User: Which surface of this target does the binder cover? The target is a clan AA aspartic protease from Alicyclobacillus sp. SO9, and the binder is a nanobody.

Target: MKIDPIDGLLFVTMTLTFRGKSRTIDQLVLDTGASHSVISMDAVDDIGIYGEIDDEIVVMHGIGGVERSIRKKIDSVEFGTFKVSEVNLDFANFDAHFGINGLLGADLLTAGRFVIDLDAMELYQK

Starting nanobody: QVQLVESGGGSAQPGGSLRLSCAVSGSLSPLFVLGWFRQAPGKQRELVARIASLRNTINYADSVKGRFTISRDNGWNTVYLQSNSLKPEDSAVYYCNVDQLRLGTYTFDDYWGQGTQVTVSS

Folding the sequences together gives this model.
Amino acid sequence: MKIDPIDGLLFVTMTLTFRGKSRTIDQLVLDTGASHSVISMDAVDDIGIYGEIDDEIVVMHGIGGVERSIRKKIDSVEFGTFKVSEVNLDFANFDAHFGINGLLGADLLTAGRFVIDLDAMELYQK
Amino acid sequence: QVQLVESGGGSAQPGGSLRLSCAVSGSLSPLFVLGWFRQAPGKQRELVARIASLRNTINYADSVKGRFTISRDNGWNTVYLQSNSLKPEDSAVYYCNVDQLRLGTYTFDDYWGQGTQVTVSS
């Protein structure tokens, strides 16, 4: 799949399916330094992904304090030629002013055995 | 790590103008939003204007649209607020702020300047 370089960042897309509804999410930053992928709840509210009372809360520790996300079991996630079913993903509130819809982290990149080709600006499975 | 120093505050007549500057030093992540907030006595701090590193997206508070303009230099070393058609209700301490998302660790942090007073005579 193509990588879109904008302002020194690398952007990709992902399609996820939750309870039979699908959404293609753009504006995802490739972030090999993130151990887990995190998706903006605003990017997926139209397919019914939102906080529920029984959701698992994932706590992230950083210099500025503690950040929280919810973990949901997703019917399927796909990007490029990679597809995985029944996978847990983390969802958080991103301030819209950053202009991103999430981070594609090492969890999914390693699961799919991806190569990040910065010469061709492509993300592909090995 | 990031330091912000405001300047350009002072007194103005109604209908006058002031240009606020914020000197930015230190290490910024690739994802940040620089902006101006203000706080009048007895009121909560409110957003005035902000500009994002990604795509230079600009937002203004409704109360300043058409009168105030946020801008920056090419290197993000200085952020400006050109404040025109000033009103007495614009009187406040104006703060420069940066909000940033550190990639890799998925952490948010923000920094604030010490503020600069703007006083518009009534």
């Amino acid at each position: 799949m193509k990588i879109d370089p904008i302002d020194g960042l690398l952007f990709v897309t992902m399609t996820l399916t939750f309870r039979g509804k699908s959404r293609t999410i753009d504006q995802l930053v490739l972030d090999t330094g993130a151990s887990h992928s995190v998706i903006s709840m605003d990017a997926v509210d139209d397919i019914g992904i939102y906080g529920e009372i029984d959701d698992e809360i994932v706590v992230m520790h950083g210099i500025g304090g503690v950040e929280r996300s919810i973990r949901k079991k997703i019917d399927s996630v796909e990007f490029g030629t990679f597809k995985v079913s029944e996978v847990n993903l983390d969802f958080a509130n991103f301030d819209a002013h950053f202009g991103i819809n999430g981070l594609l982290g090492a969890d999914l990149l390693t699961a799919g055995r991806f190569v990040i080709d910065l010469d061709a600006m492509e993300l592909y499975q090995k | 790590q990031v330091q912000l120093v405001e300047s350009g505050g002072g007194s103005a007549q109604p209908g006058g103008s002031l240009r606020l500057s914020c000197a930015v030093s230190g290490s910024l992540s690739p994802l940040f939003v620089l902006g101006w907030f203000r706080q009048a006595p007895g009121k909560q701090r409110e957003l005035v204007a902000r500009i994002a590193s990604l795509r230079n997206t600009i937002n203004y508070a409704d109360s300043v649209k058409g009168r105030f303009t946020i801008s920056r230099d090419n290197g993000w070393n200085t952020v400006y607020l050109q404040s025109n058609s000033l009103k007495p209700e614009d009187s406040a301490v104006y703060y420069c702020n940066v909000d940033q998302l550190r990639l890799g660790t998925y952490t948010f942090d923000d920094y604030w300047g010490q503020g600069t007073q703007v006083t518009v005579s009534s």

Advisor: It covers a largely hydrophobic surface dotted with acidic residues. The nanobody's CDR1 and CDR2 loops lie against the target's Leu9, Phe11, His97 and Phe98, while CDR3 reaches across Val38, Met60 and Phe94. Every structure and binding effect here is a model's prediction, not a measurement. Numbering runs sequentially along each chain, without an antibody scheme. Replaced residues are always the binder's, and their contact partners the target's.

User: In CDR3, Asp99 hydrogen-bonds to His97 and rests on Phe98, near the like-charged Asp95. Which way does binding move with serine in place of Asp99?

Advisor: Neither way, by prediction, so the starting design remains the running best. Serine only grazes Phe98. Relief from repulsion may offset the lost hydrogen bond.

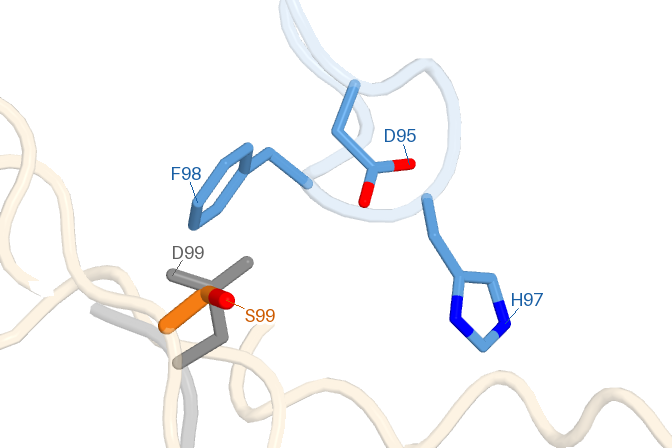
Serine in place of Asp99 beside target Asp95, His97 and Phe98, with the old side chain gray, the new orange and target residues blue. These views use one predicted model apiece and draw its polar contacts as dashes; only those that persist from model to model count as bonds in the text.

User: Take glycine in place of Ala52, histidine in place of Tyr106 and aspartate in place of Phe108. Ala52, in CDR2, brushes His97. In CDR3, Tyr106 covers Val38, Met60, Ala92, Phe94 and Leu103, and Phe108 meets Glu67 and Phe98. Does this undermine the running best?

Advisor: Yes, predicted binding weakens. Gly52 has no lasting contact, His106 trades Ala92 and Leu103 for Glu67, and Asp108 approaches Asp95. Repulsion and poorer hydrophobic packing could both contribute.

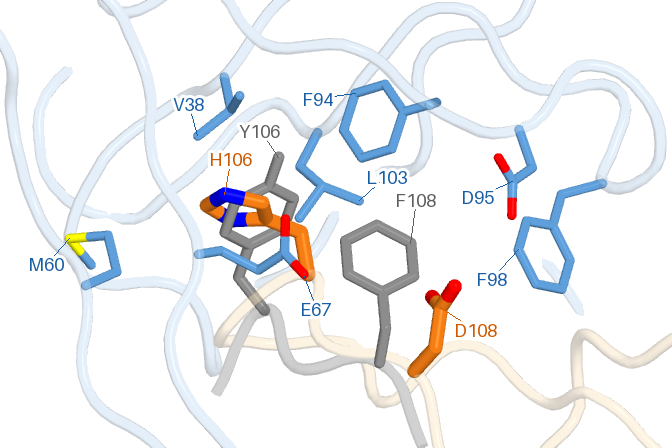
Histidine in place of Tyr106 and aspartate in place of Phe108, with target Val38, Met60, Phe94, Asp95 and Phe98.

User: What about histidine in place of Asn59 in CDR2, with valine in place of both Thr105 and Thr107 in CDR3? Only Thr107 has steady partners, His61 and Gly62. The effect?

Advisor: Neutral, as modelled. His59 reaches His97, Val105 stays unengaged, and Val107 keeps only Gly62. A small gain and loss may cancel.

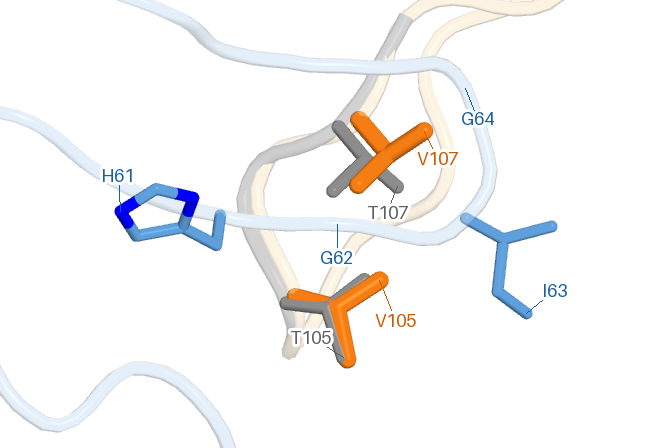
Valine in place of Thr105 and Thr107, near target His61, Gly62 and Ile63.

User: Combine histidine in place of Asn59, histidine in place of Asp99 and asparagine in place of Asp110. Of these, only Asp99 engages the target, at His97 and Phe98. Would this variant lose grip?

Advisor: No, its predicted grip tightens, and it becomes the running best. His99 hydrogen-bonds to Asp95 and lies against Phe98, while the binder's Arg50 gains a salt bridge to Asp95. His59 meets His97, and Asn110 has no steady partner. Turning repulsion into attraction around Asp95 plausibly helps, though no replacement is isolated.

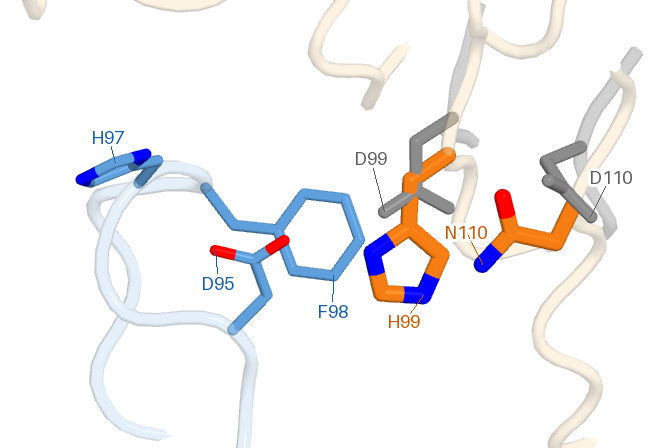
Histidine in place of Asp99 and asparagine in place of Asp110, with target Asp95, His97 and Phe98.

User: In CDR2, Arg55 touches Ile6 and hydrogen-bonds to Gln27 and, through its own backbone, to Asp7. What's the verdict on lysine in place of Arg55?

Advisor: Neutral, with predicted binding unchanged. Lysine loses only the Gln27 bond, which therefore seems dispensable.

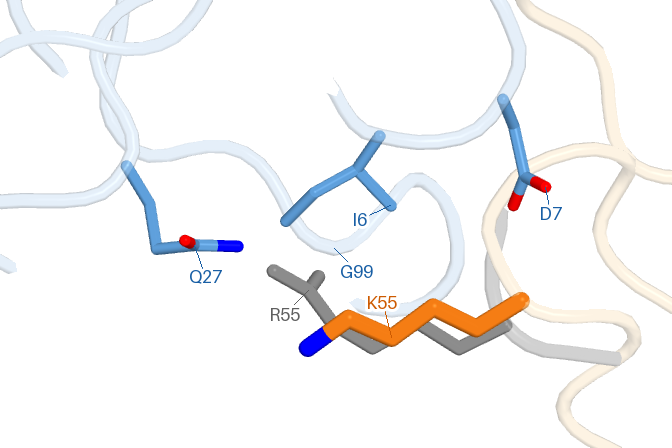
Lysine in place of Arg55, with target Ile6, Asp7 and Gln27.

User: Consider phenylalanine in place of Leu54, proline in place of Leu103 and glutamate in place of Asp109. Leu54, in CDR2, contacts Asp7, Phe11 and Gly99. In CDR3, Leu103 contacts Val29 and Asp31, and Asp109 skims Ile63. Keep or drop?

Advisor: Drop it; predicted binding suffers. Phe54 trades Asp7 for Ile6, Glu109 still skims Ile63, and Pro103 makes only glancing contacts. Lost packing at 103 is one possible cause.

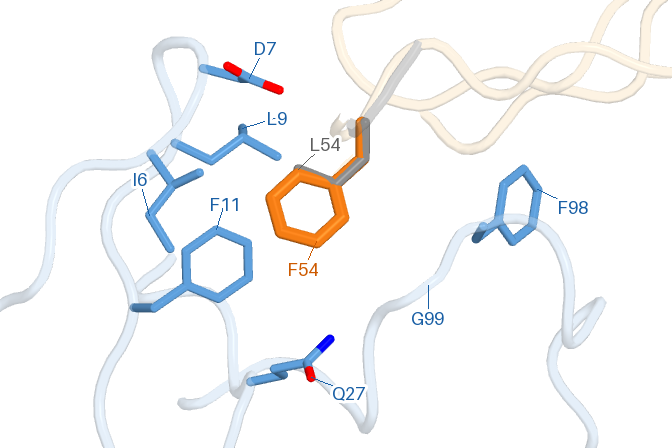
Phenylalanine in place of Leu54, with target Ile6, Asp7, Phe11 and Gly99.

User: Tyr106 now leans on Val38 and Met60. Which direction does binding take with proline in place of Tyr106?

Advisor: Upward in the predictions, making this the running best. Proline nestles against the target's Ala34, Val38 and Leu103. The binder's Gly104 gains a backbone hydrogen bond with Ala34, and its Phe108 reaches Met60. The compact, rigid ring probably helps CDR3 settle closer.

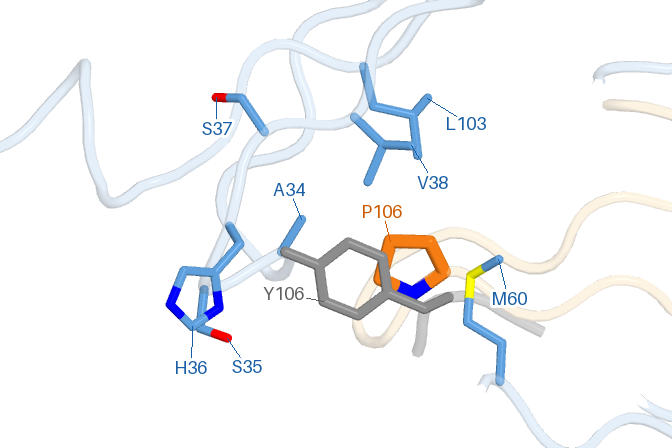
Proline in place of Tyr106, with target Ala34, Val38, Met60 and Leu103.

User: Next come tyrosine in place of Pro106, glutamate in place of Asp109 and aspartate in place of Asn110. Pro106 has the contacts just described, and Asp109 and Asn110 now hydrogen-bond to Ile63's backbone. Is the running best undermined?

Advisor: Yes, modelled binding declines. Tyrosine spreads onto Met60, Glu67 and Phe94, but both Ile63 bonds vanish, along with the binder's bonds from Gly104 to Ala34 and His99 to Asp95. Broader packing apparently cannot compensate.

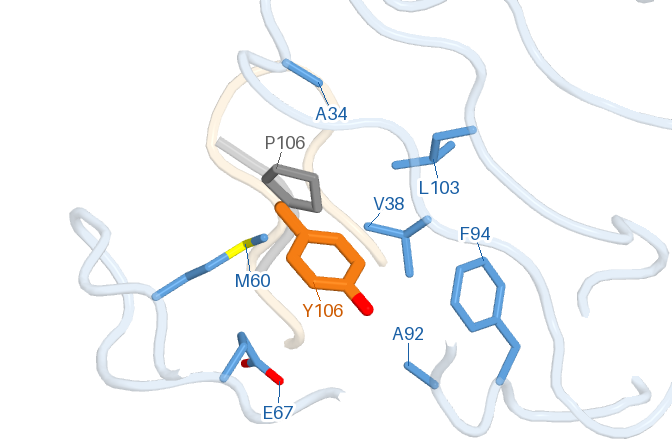
Tyrosine in place of Pro106, with target Ala34, Val38, Met60, Glu67 and Phe94.

User: Arg55 still engages Ile6, Asp7 and Gln27. What does glycine in place of Arg55 do?

Advisor: Nothing, going by predicted binding. Only the backbone bond to Asp7 survives, suggesting the side chain adds little.

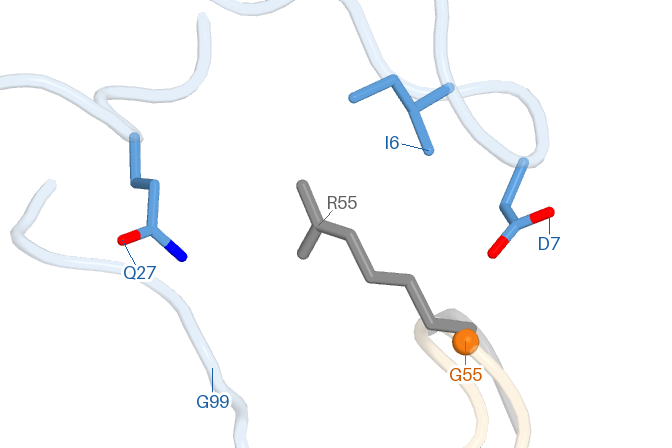
Glycine in place of Arg55, with target Ile6, Asp7 and Gln27.

User: His99 bonds to Asp95 and sits against Phe98. Would phenylalanine in place of His99 cost grip?

Advisor: Yes, the predicted grip loosens sharply. Phenylalanine touches both residues but cannot donate the hydrogen bond, probably leaving Asp95 against a nonpolar ring.

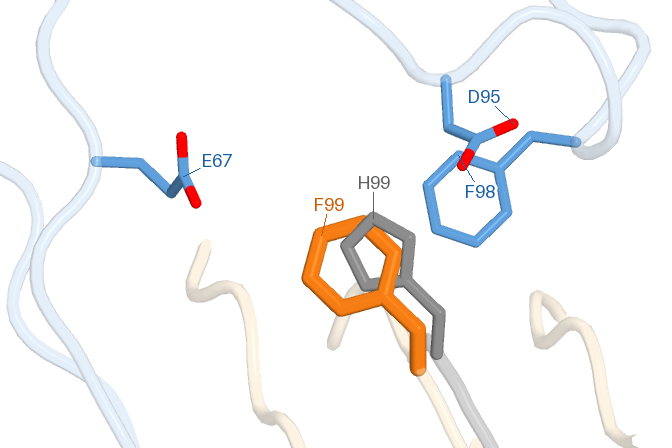
Phenylalanine in place of His99, with target Glu67, Asp95 and Phe98.

User: And the verdict on glutamate in place of His99, beside those same partners?

Advisor: Unfavourable, with far weaker predicted binding. The hydrogen bond and Phe98 contact disappear, and a negative charge again faces Asp95, which likely repels it.

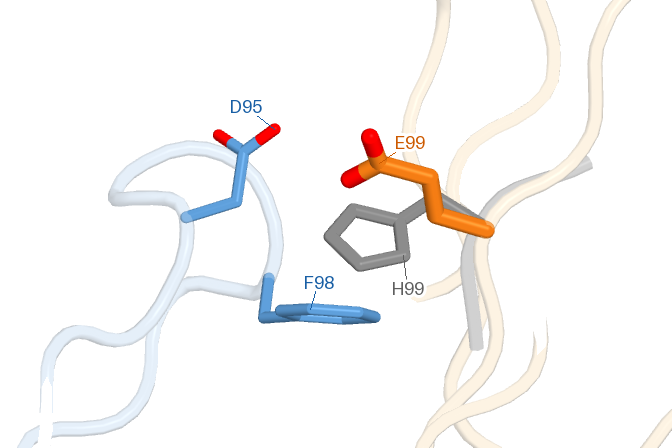
Glutamate in place of His99, with target Asp95 and Phe98.

User: Ser53, in CDR2, just brushes Asp7. Would you keep proline in place of Ser53?

Advisor: Either way; predicted binding doesn't shift, so the running best stands. Proline brushes Asp7 too, and this peripheral position seems to tolerate it.

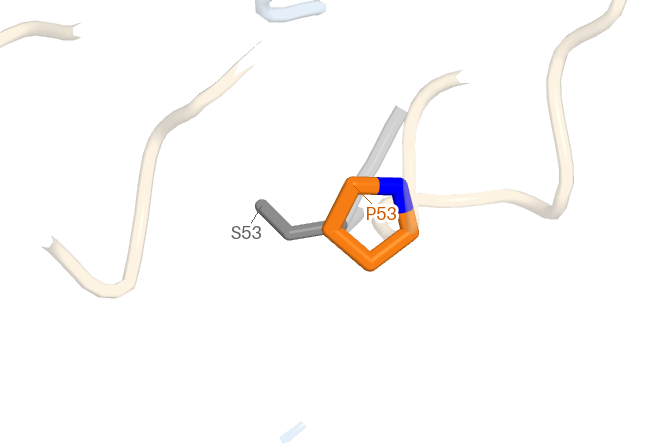
Proline in place of Ser53, with no target residue near enough to draw.

User: Phe108 sits among Met60, Glu67, Phe94 and Phe98. Where does binding go with tyrosine in place of Phe108?

Advisor: Downward, as computed. Tyrosine has the same neighbours, so the contacts don't explain it. Burying an unpaired hydroxyl may be costly.

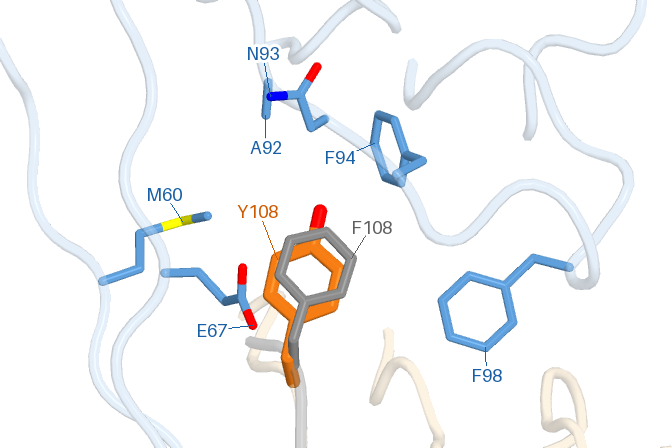
Tyrosine in place of Phe108, with target Met60, Glu67, Phe94 and Phe98.

User: Take glycine in place of Arg55, asparagine in place of His59 and isoleucine in place of Thr107. Arg55 meets Ile6, Asp7 and Gln27, His59 bonds to His97, and Thr107 grazes His61 and Gly62. Does this undercut the running best?

Advisor: Yes, predicted binding falls. Gly55 keeps only Asp7, while Asn59 and Ile107 retain their partners, yet CDR3 loses its hold on Asp31 and Ala34. Glycine alone is neutral, so the other replacements, or the combination, may unsettle that loop.

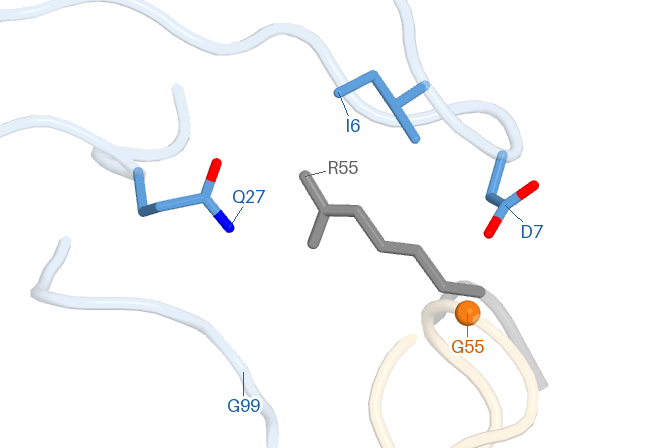
Glycine in place of Arg55, with target Ile6, Asp7, Gln27 and Gly99.

User: Asp109 rests on Ile63 and bonds to its backbone. A verdict on glutamate in place of Asp109, alone?

Advisor: Neutral, by prediction. Glutamate keeps the packing but loses the bond. New backbone bonds from the binder's Phe108 to His61 and Ile63 may compensate.

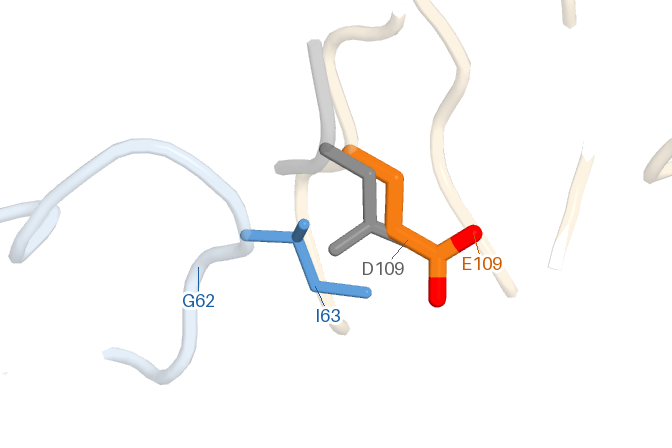
Glutamate in place of Asp109, with target Gly62 and Ile63.

User: Would serine in place of Arg55, beside Ile6, Asp7 and Gln27, loosen the grip?

Advisor: No, the expected grip stays the same. Serine gives up Ile6 and Gln27 but, like lysine and glycine, preserves the backbone bond to Asp7, which needs no particular side chain.

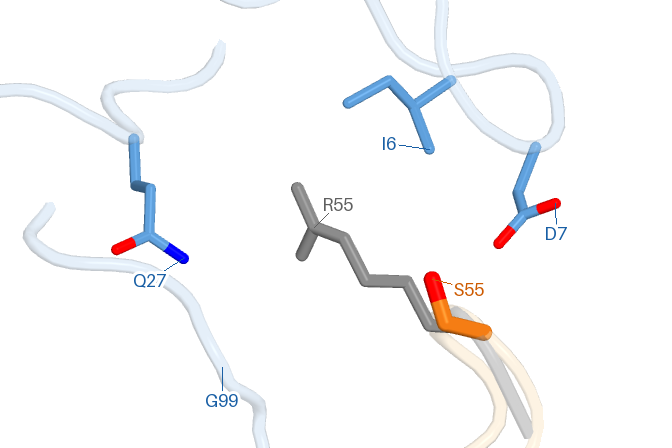
Serine in place of Arg55, with target Ile6, Asp7 and Gln27.

User: Thr107 lightly touches His61 and Gly62. Your verdict on glycine in place of Thr107?

Advisor: Neutral; modelled binding holds. Glycine skims His61, and the binder's Arg102 gains a bond to that residue's backbone. There seems to be little packing to lose.

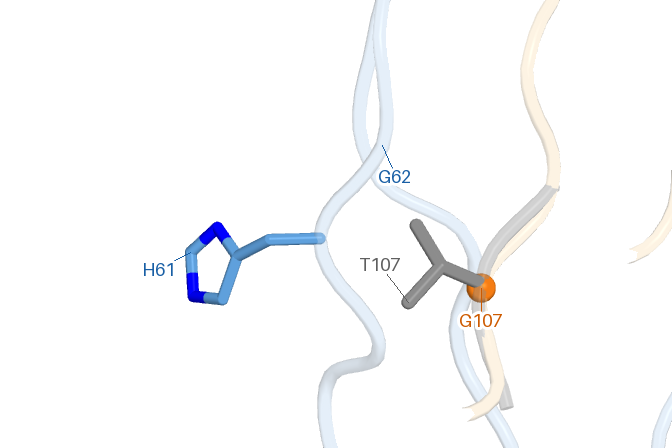
Glycine in place of Thr107, with target His61 and Gly62.

User: In CDR1, Leu31 contacts Leu9 and Ile100. Keep or drop valine in place of Leu31?

Advisor: Keep it; predicted binding improves, giving a new running best. Valine turns to Phe98, while the binder's Pro30 and Leu54 take over Leu9, the latter leaving Phe11 and Gly99. The shorter side chain may let these loops fit more snugly.

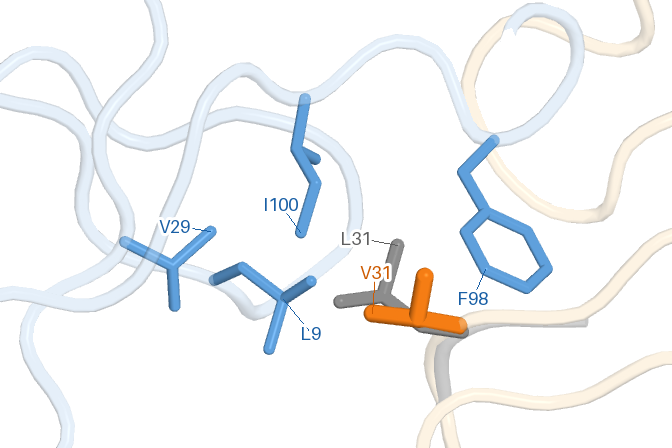
Valine in place of Leu31, with target Leu9, Phe98 and Ile100.

User: Which design is best overall?

Advisor: That one, carrying Val31, His59, His99, Pro106 and Asn110. It is predicted to bind far better than the start, with a confidently modelled interface.

Final nanobody: QVQLVESGGGSAQPGGSLRLSCAVSGSLSPVFVLGWFRQAPGKQRELVARIASLRNTIHYADSVKGRFTISRDNGWNTVYLQSNSLKPEDSAVYYCNVHQLRLGTPTFDNYWGQGTQVTVSS

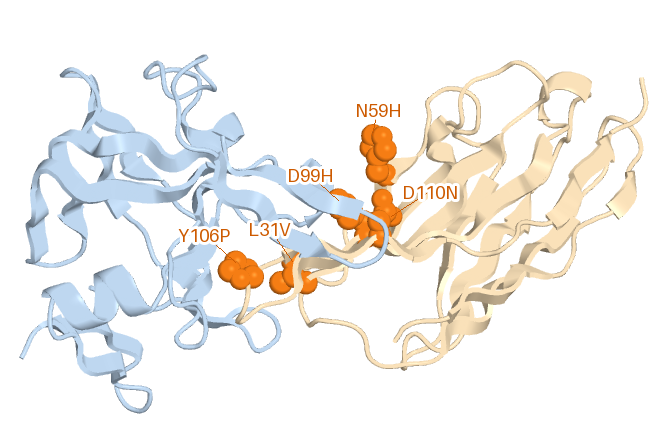
The final complex, with the target pale blue, the binder pale orange and side chains differing from the start as orange spheres.

User: So what does this target want from a binder?

Advisor: The predictions favor polar partners for the target's Asp95, supplied by the binder's His99 and Arg50, surrounded by close hydrophobic packing. That means compact valine at binder position 31 against Phe98, proline at 106 against Val38, and phenylalanine at 108 among Met60, Phe94 and Phe98. CDR3 also holds the target's backbone at Ala34 and from His61 to Ile63. Binder positions 53, 55, 107 and 109 tolerate the single replacements tried. The predictions disfavor acidic side chains near Asp95, phenylalanine at 99, and tyrosine at 106 or 108.